# Side-chain preferences of an antibody Fv against a Streptosporangiales regulatory protein

The target is a regulatory protein from Streptosporangiales, or possibly one domain of it, with the sequence: MRNIPVDLSALTFVCVSPPRPKLVNQETGEVKTDRNGQTVFTVGLSAADAMGRVDLLNVAVVGDQSVTIGEVVTPVGLVAFPWEAVLGGEKRWGVAYRADRIAPVSAVAPPPASASSGSSDSSAAAGVA

The starting binder is an antibody Fv: VH: QVQLQQSGADLVRPGASVKLSCTASGFIFTSYEMHWVKQRPEQGLEWIGRINPYNGNTKYAPKFQDKATLTADTSSNTAYLQLSSLTSEDTAVYYCGRDDLLASWGQGTTLTVSS VL: DIVMTQSQKLMSTSVGDRVSITCKASQIVLHIVAWYQQKPGQSPKPLIYLASIRHTGVPDRFTGSGSGTDFTLTINNVQSDDLADYFCLQFSPNSNTFGAGTKLELK

This is the structural model for those sequences.
């Protein structure tokens, strides 16, 4: 399957489901890890275009993300992965989404590792109440 | 199949503390945050806060910062709301709700604070 | 905090009518707005999420619309089973705020 980069410039993303550990086994609660042993999370995003059309995406990201419902975010490195499989004798297909990280948009400059300095509290948007 | 079963009605005296419970079934408890909501007829619905059972992180509405304590026990799939220093203003129905944009609600627990 | 105002506390209607219930935010909010139905002695039942998306099992006669500060729940072809309180909820990173509710009753 080819990785399809998603053009973010025309879309607004909002967190609608906070980061949840991605499960390998629903009964045991076993979480998915990457090859480095880091937990894979799923973050629910709405993607809205200028026309107000809303699509819902479940985005896989390695490592915990500091994002809450209602935050406007950028899914940095968002990629779509079309897939096809035969499961139980039936052909199934879909699209999976992955990103490198989920960065807040509010007042934050580029989302680098240095966001841990003062700009990470871009809670300037938190005055919105 | 998603179910949030809350503890039964409680009658307590002013100044006491109470711990209300919300037991989850039909989903992986640690995969969802749990919200708590207070309802009084005259004041409507008020969001108390949320807890992430996976990592224990909490967020509280400012009004409830010194009133409420949220905890979770992953071995019993149960979230708890503890209310301290009870007054008559704490008489209400309390709901738990799943962080699926509050699509899943418990049945509510009626708390009466009376002398 | 963002205040959600439902200006009509009580609406009287007849079976078969079309009713619109409004919710106005004190400032521009994103589409993270939900609508609930609540009957006496029951917990809230979800109707609409993300301003316009119906929850599973909700009849098509319930529709949600709006953006910015103005949000509307429309009930077409009102049924007697629709007699309830209806309220909106907005989600934001630091708090969630409910409208005060609108009671729908039959004439």
């Amino acid at each position: 399957m080819r990785n399809i980069p998603v053009d973010l410039s025309a879309l607004t993303f909002v967190c609608v489901s906070p980061p949840r550990p991605k499960l390998v086994n629903q009964e045991t609660g076993e979480v998915k890890t990457d090859r480095n042993g880091q937990t894979v999370f799923t973050v629910g995003l709405s993607a809205a275009d200028a026309m107000g059309r809303v699509d819902l995406l479940n985005v896989a990201v390695v490592g915990d993300q500091s994002v809450t419902i209602g935050e406007v975010v950028t899914p940095v490195g968002l990629v779509a992965f079309p897939w096809e499989a035969v499961l139980g004798g039936e052909k199934r297909w879909g699209v999976a989404y992955r990103a490198d990280r989920i960065a807040p948009v509010s007042a934050v400059a580029p989302p680098p590792a240095s966001a841990s300095s003062g700009s990470s509290d871009s809670s300037a948007a938190a005055g919105v109440a | 199949q998603v179910q949030l079963q809350q503890s039964g009605a409680d009658l307590v005296r002013p100044g006491a503390s109470v711990k209300l419970s919300c037991t989850a079934s039909g989903f992986i408890f640690t995969s969802y945050e749990m919200h708590w909501v207070k309802q009084r007829p005259e004041q409507g619905l008020e969001w108390i806060g949320r807890i992430n059972p996976y990592n224990g992180n909490t967020k509280y509405a400012p009004k409830f910062q010194d009133k409420a304590t949220l905890t979770a026990d992953t071995s019993s799939n149960t979230a708890y709301l503890q209310l301290s220093s009870l007054t008559s203003e704490d008489t209400a129905v309390y709901y738990c709700g799943r962080d699926d944009l509050l699509a899943s609600w418990g049945q509510g627990t009626t708390l009466t604070v009376s002398s | 905090d963002i205040v959600m105002t439902q200006s009509q506390k009580l609406m009287s209607t007849s079976v078969g009518d079309r009713v619109s219930i409004t919710c106005k935010a004190s400032q521009i909010v994103l589409h993270i707005v939900a609508w609930y139905q609540q009957k006496p002695g029951q917990s809230p039942k979800p109707l609409i999420y993300l301003a316009s998306i119906r929850h599973t099992g909700v009849p098509d006669r319930f529709t949600g619309s709006g953006s910015g500060t103005d949000f509307t729940l429309t009930i077409n072809n009102v049924q007697s089973d629709d007699l309830a309180d209806y309220f909106c909820l907005q989600f934001s990173p630091n708090s969630n705020t409910f409208g005060a509710g609108t009671k729908l009753e039959l004439k």

The site combines a strand face, bearing Val14, Ser46, Val54 and Leu56, with two loops, one running from Val16 through Arg20 to Gln26 and the other from Thr68 to Val72. The heavy chain (HC) initially lies along Pro18 to Leu23, while the light chain (LC) covers the strands and the second loop. Binder residues carry an HC or LC prefix and are numbered sequentially along each chain, not by an antibody scheme. Unprefixed residues belong to the target.

All structures and binding effects described here are computed predictions, not experimental findings. Each candidate is made from, and compared with, the best design so far, called the current lead.

## The Pro21 region and the LC loops

The first candidate combines HC Tyr54Val, at a ring that rests on Pro21 and Phe41, with LC Gln27Phe, at a position without steady target contact. When these swaps are introduced, the predicted complex is about as tight as before, and the starting design remains the lead. Neither new side chain reliably reaches the target. The HC tyrosine's packing therefore appears dispensable, at least in this pairing.

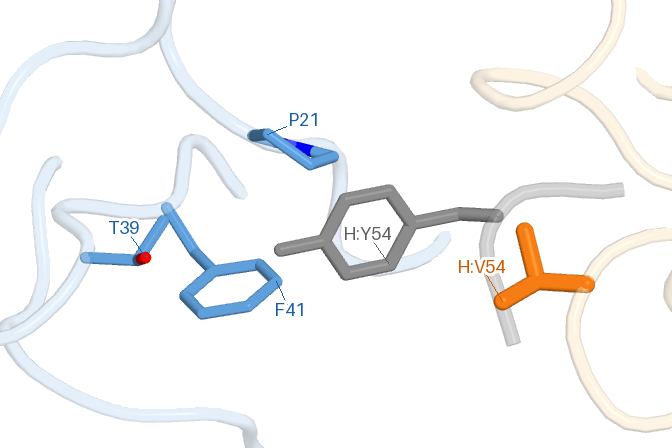
HC Tyr54Val beside Pro21, Thr39 and Phe41, with the old side chain in gray, the new one in orange and target residues in blue. The close-ups each come from a single predicted structure, whose polar contacts are dashed; the text follows the consensus of the predictions, so the two can differ.

LC His31Val replaces a ring that lies against Val14, Ser46 and Val54 and hydrogen-bonds to Ser46, while LC Pro93Gln alters the contact with Gly70 and Glu71. This candidate is predicted to bind far more loosely and is set aside. It has no reliable bound structure. Valine cannot supply the histidine's hydrogen bond, and glutamine lacks proline's rigidity, so either swap could be responsible.

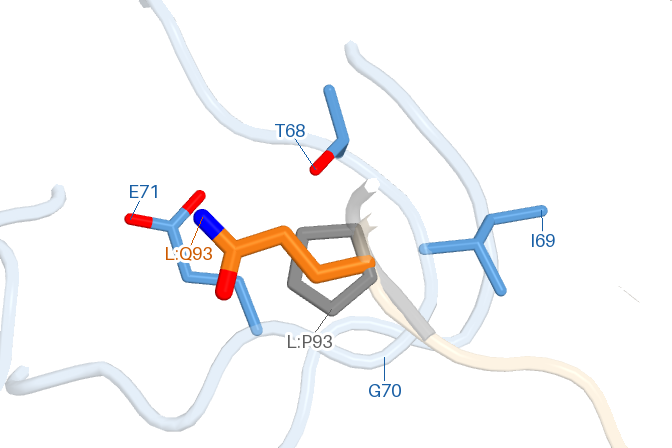
LC Pro93Gln near Thr68, Ile69, Gly70 and Glu71.

HC Asn52Tyr enlarges a residue with no lasting target contact, and LC Leu50Tyr changes one that sits on Val16 and Leu56. In this variant, the binder's predicted hold is stronger, and both swaps enter the current lead. HC Tyr52 hydrogen-bonds to the backbone of Pro19, while LC Tyr50 keeps the leucine's partners. The longer reach at HC position 52 plausibly explains the gain, although it is not tested alone. Elsewhere, HC Asp99 loses its backbone hydrogen bond to Arg20, and HC Leu101 leaves Ile69.

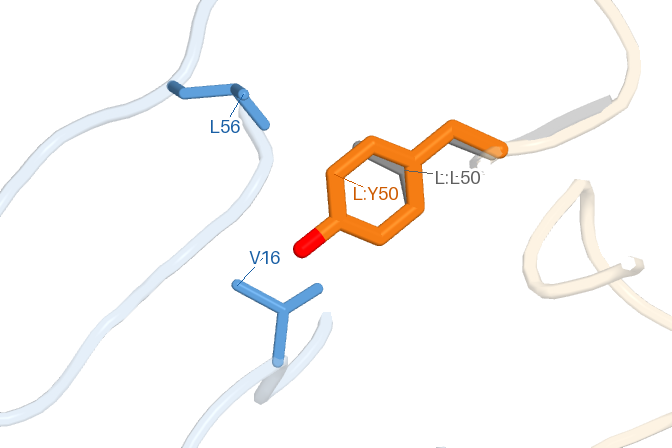
LC Leu50Tyr beside Val16 and Leu56.

## The first loop of each chain and the Val16–Leu56 patch

HC Ser31, whose backbone hydrogen-bonds to Arg20, and HC Arg50, which only grazes Thr68, are changed by HC Ser31Asp and HC Arg50Leu. With both swaps, the predicted complex is much weaker, and the current lead stands. No dependable placement emerges. Although aspartate might seem a natural partner for Arg20, it also brings charge close to the nonpolar Pro21 and Leu23. Alternatively, HC Arg50 may support the antibody's own loops.

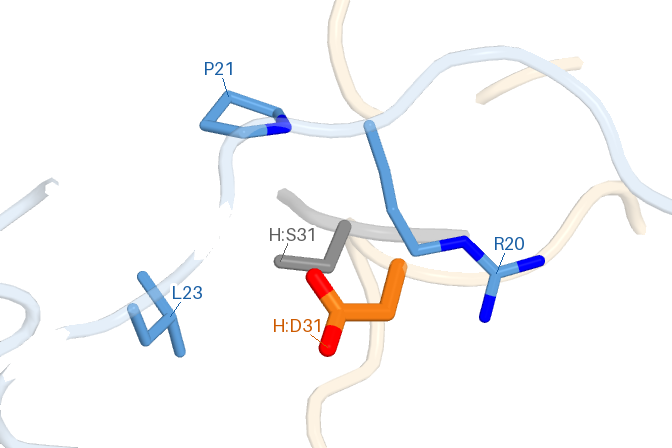
HC Ser31Asp near Arg20, Pro21 and Leu23.

The next candidate pairs HC Ile28Ser, at a contact with Leu23, and LC Ile32Lys, at a contact with Val14. It is expected to bind far more loosely than the current lead and is dropped. Its position on the target is uncertain. Both swaps make a hydrophobic contact polar, and a lysine charge confined against Val14 could be especially costly.

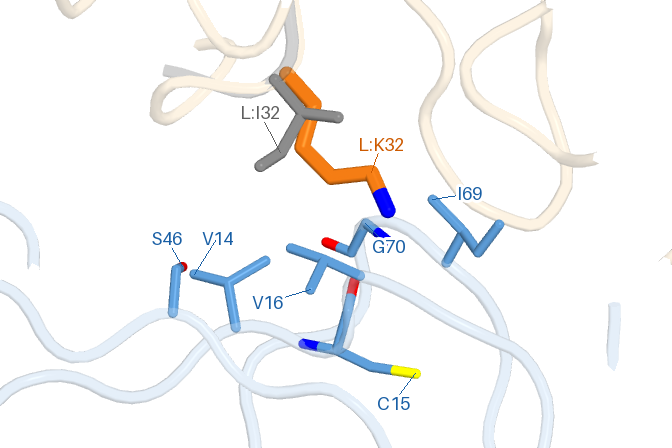
LC Ile32Lys, overlaid on the earlier design's pose, with Val14, Val16, Ser46, Ile69 and Gly70.

HC Ile28Tyr and LC His31Trp place larger rings where isoleucine meets Leu23 and histidine meets Val14, Ser46 and Val54. In this variant, the modelled hold is much weaker, so neither swap is kept. The binder again lacks a convincing pose. Both replacements of LC His31, one smaller and one larger, accompany heavy losses. This suggests a need for its particular shape and its bond to Ser46, though the partner swaps may contribute.

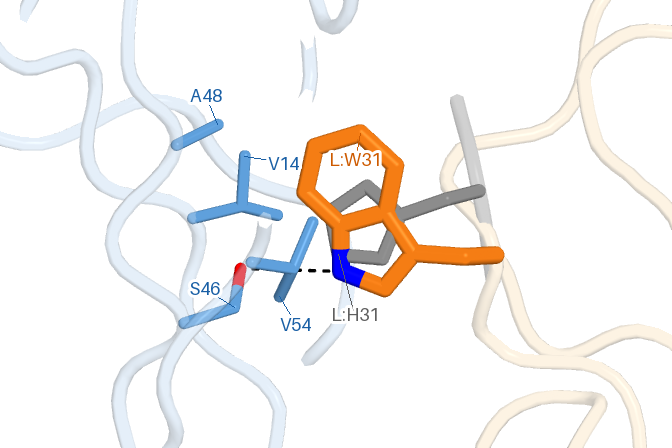
LC His31Trp near Val14, Ser46, Ala48 and Val54.

HC Ile28Gln revisits the Leu23 contact, together with LC Tyr50Arg at the ring covering Val16 and Leu56. When they are introduced, the predicted complex is far weaker, and the lead is unchanged. No bound arrangement can be trusted. Arginine would put a charge on a hydrophobic patch, while glutamine would offer Leu23 a polar amide, and the two effects cannot be separated here.

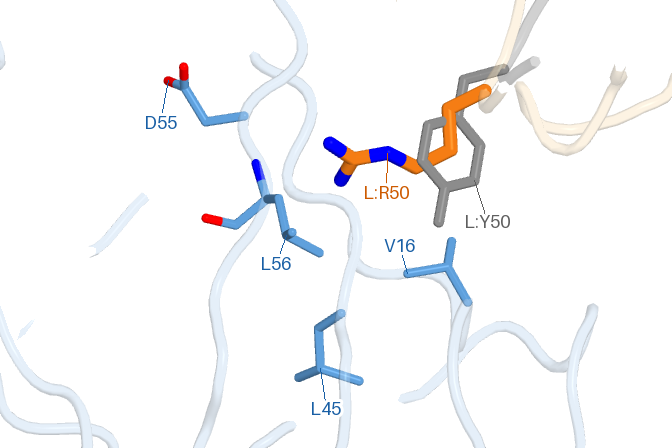
LC Tyr50Arg with Val16, Leu45, Asp55 and Leu56.

HC Tyr32Phe removes the hydroxyl from a ring lying against Arg20, and LC Tyr50Ile makes the contact with Val16 and Leu56 aliphatic. This candidate is predicted to bind much like the current lead, which is retained. HC Phe32 still meets Arg20, and LC Ile50 touches Val16 and now Val54 in place of Leu56. Nonpolar surface seems to matter more than the hydroxyl at both positions.

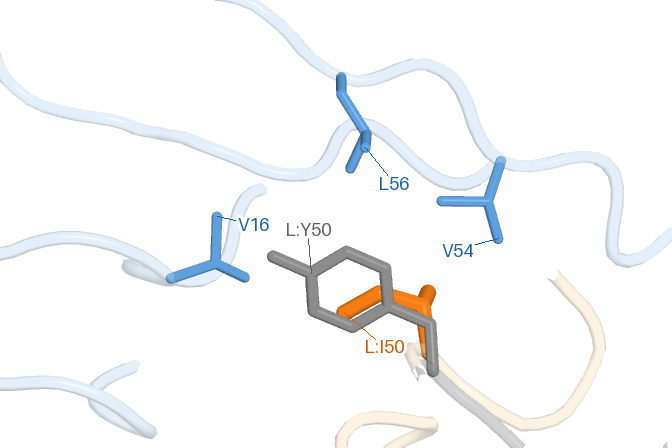
LC Tyr50Ile beside Val16, Val54 and Leu56.

## The loop around Arg20

HC Ser31Leu enlarges the residue whose backbone bonds to Arg20, while HC Asp100Pro changes one that makes no consistent target contact. In this variant, the computed hold is stronger, and it becomes the current lead. HC Leu31 preserves the backbone bond and adds packing against Pro21 and Leu23. HC Pro100 only brushes Val16, and HC Asp99 no longer rests on Pro18. The new hydrophobic contact is a likely source of the gain, but proline may also help by stiffening its loop.

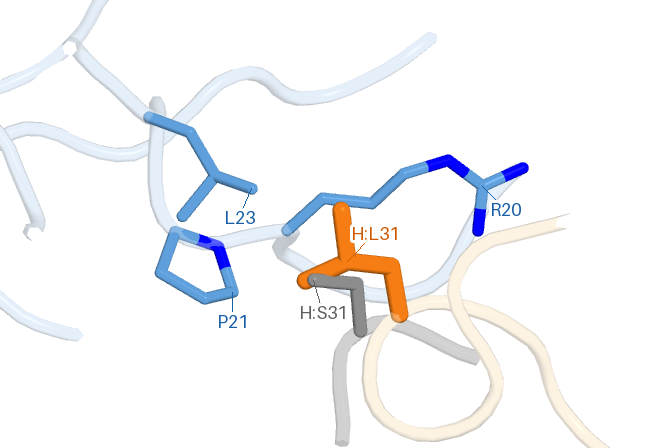
HC Ser31Leu beside Arg20, Pro21 and Leu23.

In this lead, HC Glu33 lies against Pro18, and HC Tyr52 covers Pro18 and Pro19 while bonding to the latter's backbone. When HC Glu33Thr and HC Tyr52His are introduced, the predicted complex is much weaker, and both are discarded. The candidate has no well-supported pose. Both replacements are shorter and may fail to reach the proline pair.

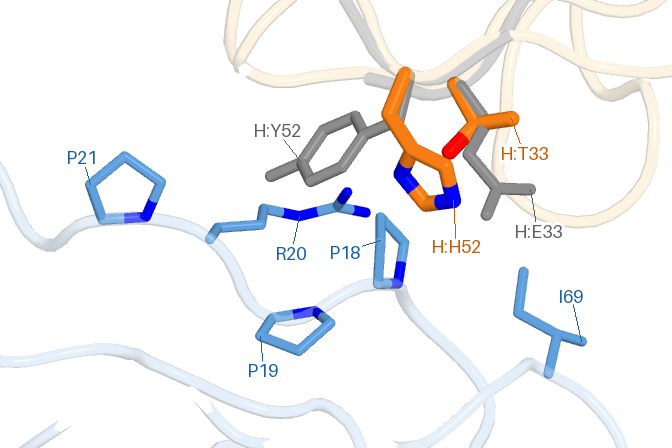
HC Tyr52His and HC Glu33Thr, overlaid on the earlier design's pose, with Pro18, Pro19, Arg20, Pro21 and Ile69.

HC Leu31Ser restores serine where leucine touches Pro21 and Leu23, and LC Tyr50Arg again alters the contact with Val16 and Leu56. The candidate is predicted to bind far more loosely and is not carried forward. Its placement is unresolved. Because earlier leads accommodate HC Ser31, and both candidates bearing LC Arg50 fare badly, charge on this patch is the likelier main cause.

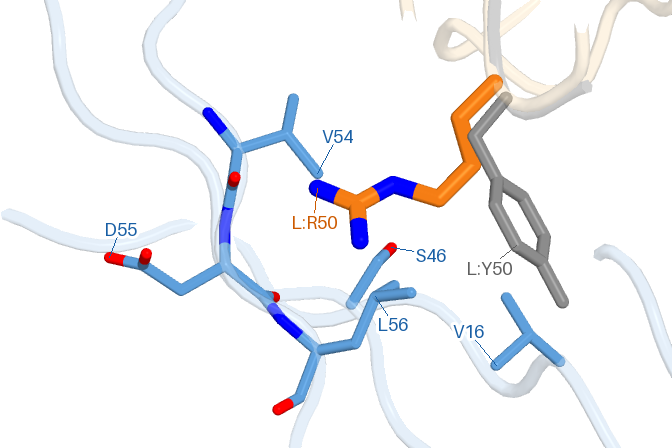
LC Tyr50Arg, overlaid on the earlier design's pose, with Val16, Ser46, Val54, Asp55 and Leu56.

HC Ile28Leu reshapes a side chain now touching Leu23 and Gln26, and HC Glu33Phe replaces the glutamate beside Pro18. In this variant, the predicted hold is much weaker, leaving the current lead in place. There is no credible bound structure to inspect. Phenylalanine is the more drastic change and may crowd Pro18. However, every candidate that replaces HC Ile28 suffers a large loss, so even leucine cannot be assumed harmless.

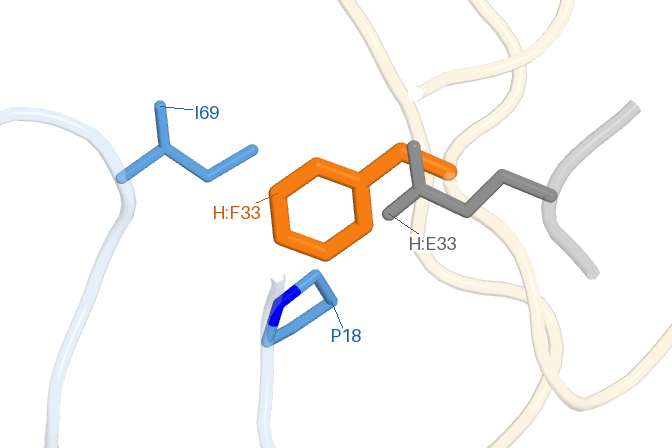
HC Glu33Phe near Pro18 and Ile69.

HC Tyr54Ala removes the ring on Pro21 and Phe41, while HC Asp99Tyr replaces the salt-bridge partner of Arg20. With these swaps, the modelled complex is far weaker, and neither is adopted. The binder cannot be placed with confidence. Since valine is tolerated at HC position 54, suspicion falls mainly on exchanging the charge pair for a bulky neutral ring.

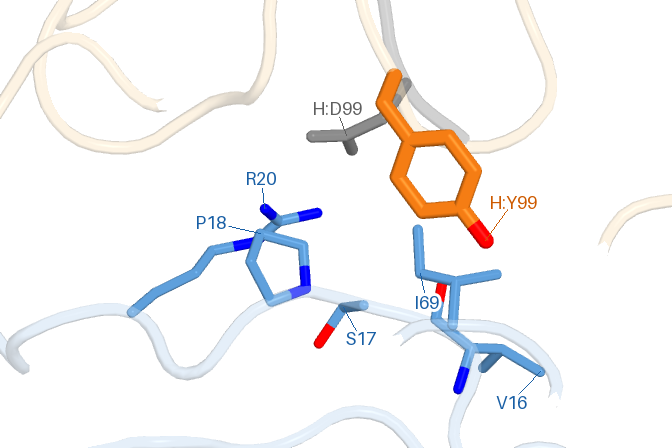
HC Asp99Tyr, overlaid on the earlier design's pose, with Val16, Ser17, Pro18, Arg20 and Ile69.

## The strand face and the Pro21–Leu23 patch

LC Ile32Leu shifts the branch point of the side chain on Val14, and LC Tyr50Leu returns the starting residue to the contact with Val16 and Leu56. This candidate is predicted to bind more tightly and becomes the current lead. LC Leu32 reaches Gly70 as well as Val14. LC Leu50 settles on Ser46, Val54 and Leu56, although LC Ile53 loses touch with Leu56. The two leucines may fit the strand face better as a pair, and neither can be credited alone.

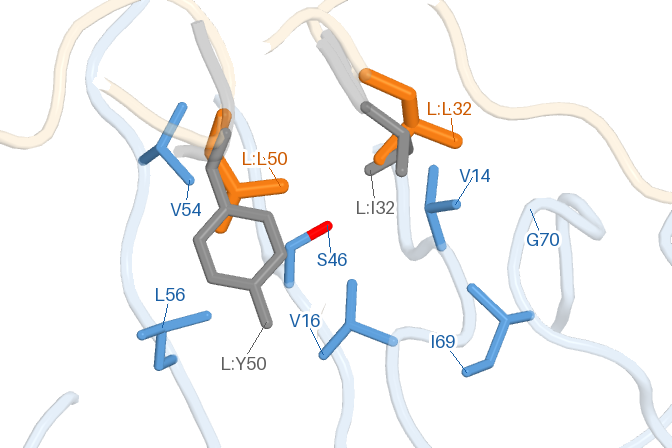
LC Tyr50Leu and LC Ile32Leu with Val14, Val16, Ser46, Val54, Leu56, Ile69 and Gly70.

HC Leu31Pro changes a residue that now lies against Arg20, Pro21 and Leu23, and LC Tyr49Gln changes a framework ring on Leu56. In this variant, the predicted hold is weaker, and the current lead is kept. HC Pro31 retains the backbone bond and packing with Arg20 but misses Pro21 and Leu23, while LC Gln49 scarcely reaches Leu56. Reduced hydrophobic coverage at either site could account for the decline.

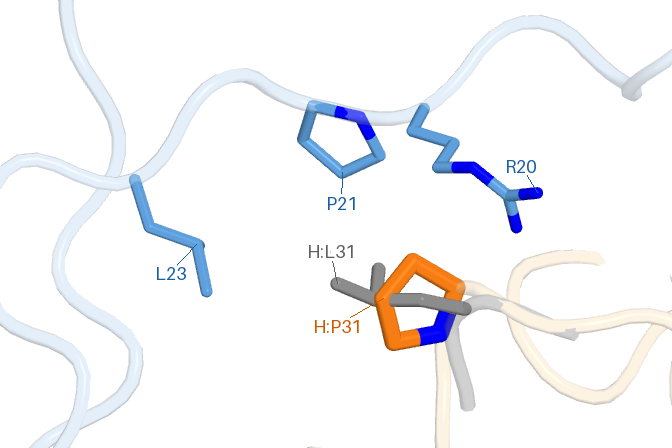
HC Leu31Pro beside Arg20, Pro21 and Leu23.

HC Leu31His puts a polar ring at the same contact with Arg20, Pro21 and Leu23, alongside LC Ser92Met at a residue that skims Ile69 and Gly70. When both are introduced, the predicted complex is weaker, and they are set aside. HC His31 keeps the packing but loses the backbone bond to Arg20, and LC Met92 finds no steady partner. HC Tyr32 leaves Arg20 and HC Glu33 leaves Pro18, suggesting a displaced HC loop. Added contacts of LC Leu50 with Val16 and LC Ile53 with Leu56 apparently do not compensate.

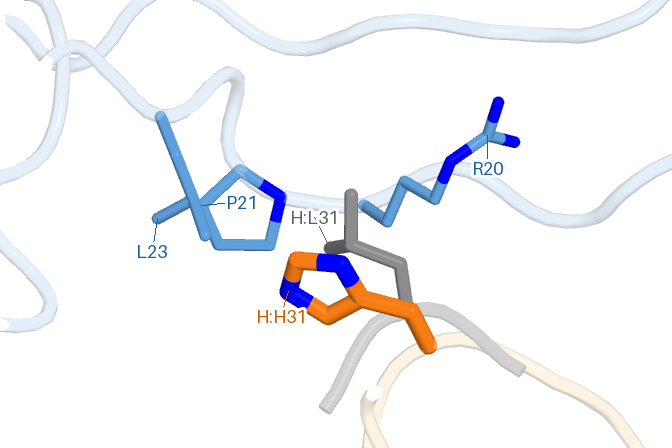
HC Leu31His beside Arg20, Pro21 and Leu23.

## The interface as a whole

The best design overall is the lead produced by the two LC leucine swaps: VH: QVQLQQSGADLVRPGASVKLSCTASGFIFTLYEMHWVKQRPEQGLEWIGRIYPYNGNTKYAPKFQDKATLTADTSSNTAYLQLSSLTSEDTAVYYCGRDPLLASWGQGTTLTVSS VL: DIVMTQSQKLMSTSVGDRVSITCKASQIVLHLVAWYQQKPGQSPKPLIYLASIRHTGVPDRFTGSGSGTDFTLTINNVQSDDLADYFCLQFSPNSNTFGAGTKLELK

It differs from the start by HC Ser31Leu, HC Asn52Tyr, HC Asp100Pro and LC Ile32Leu, with LC position 50 back at leucine. Its predicted binding is far better than the starting design's, although the modelled interface is only moderately confident.

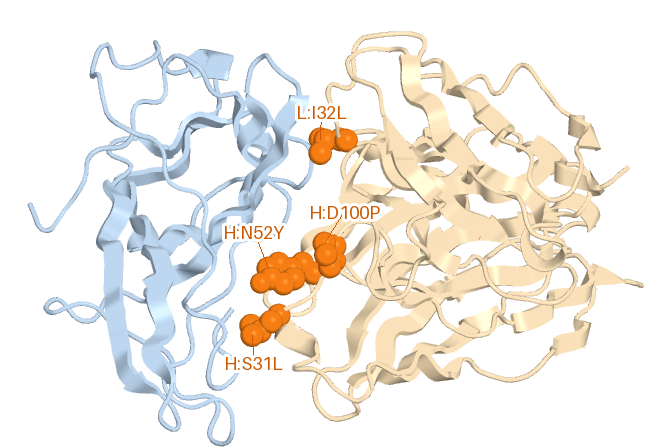
The whole final complex, with the target in pale blue, the binder in pale orange and side chains that differ from the start as orange spheres.

Along the target's proline-rich loop, the predictions favor an acidic HC Asp99 opposite Arg20 and an aromatic ring, tyrosine or phenylalanine, at HC position 32. They favor HC Leu31, which covers Pro21 and Leu23 while keeping its backbone bond to Arg20, and HC Tyr52, which lies over Pro18 and Pro19 and bonds to the backbone there. HC Glu33, against Pro18 and Ile69, and HC Ile28, beside Gln26, are best retained. HC position 54 appears more permissive.

On the strand face and the adjoining loop, they favor LC His31 bonded to Ser46, leucines at LC positions 32 and 50, LC Tyr49 on Leu56, and LC Pro93 against Gly70 and Glu71. They disfavor positive charge at LC positions 32 and 50, replacement of LC His31, loss of the Arg20 salt bridge, and shorter side chains facing Pro18 and Pro19. Because every candidate carries two swaps, each single-position preference remains an inference.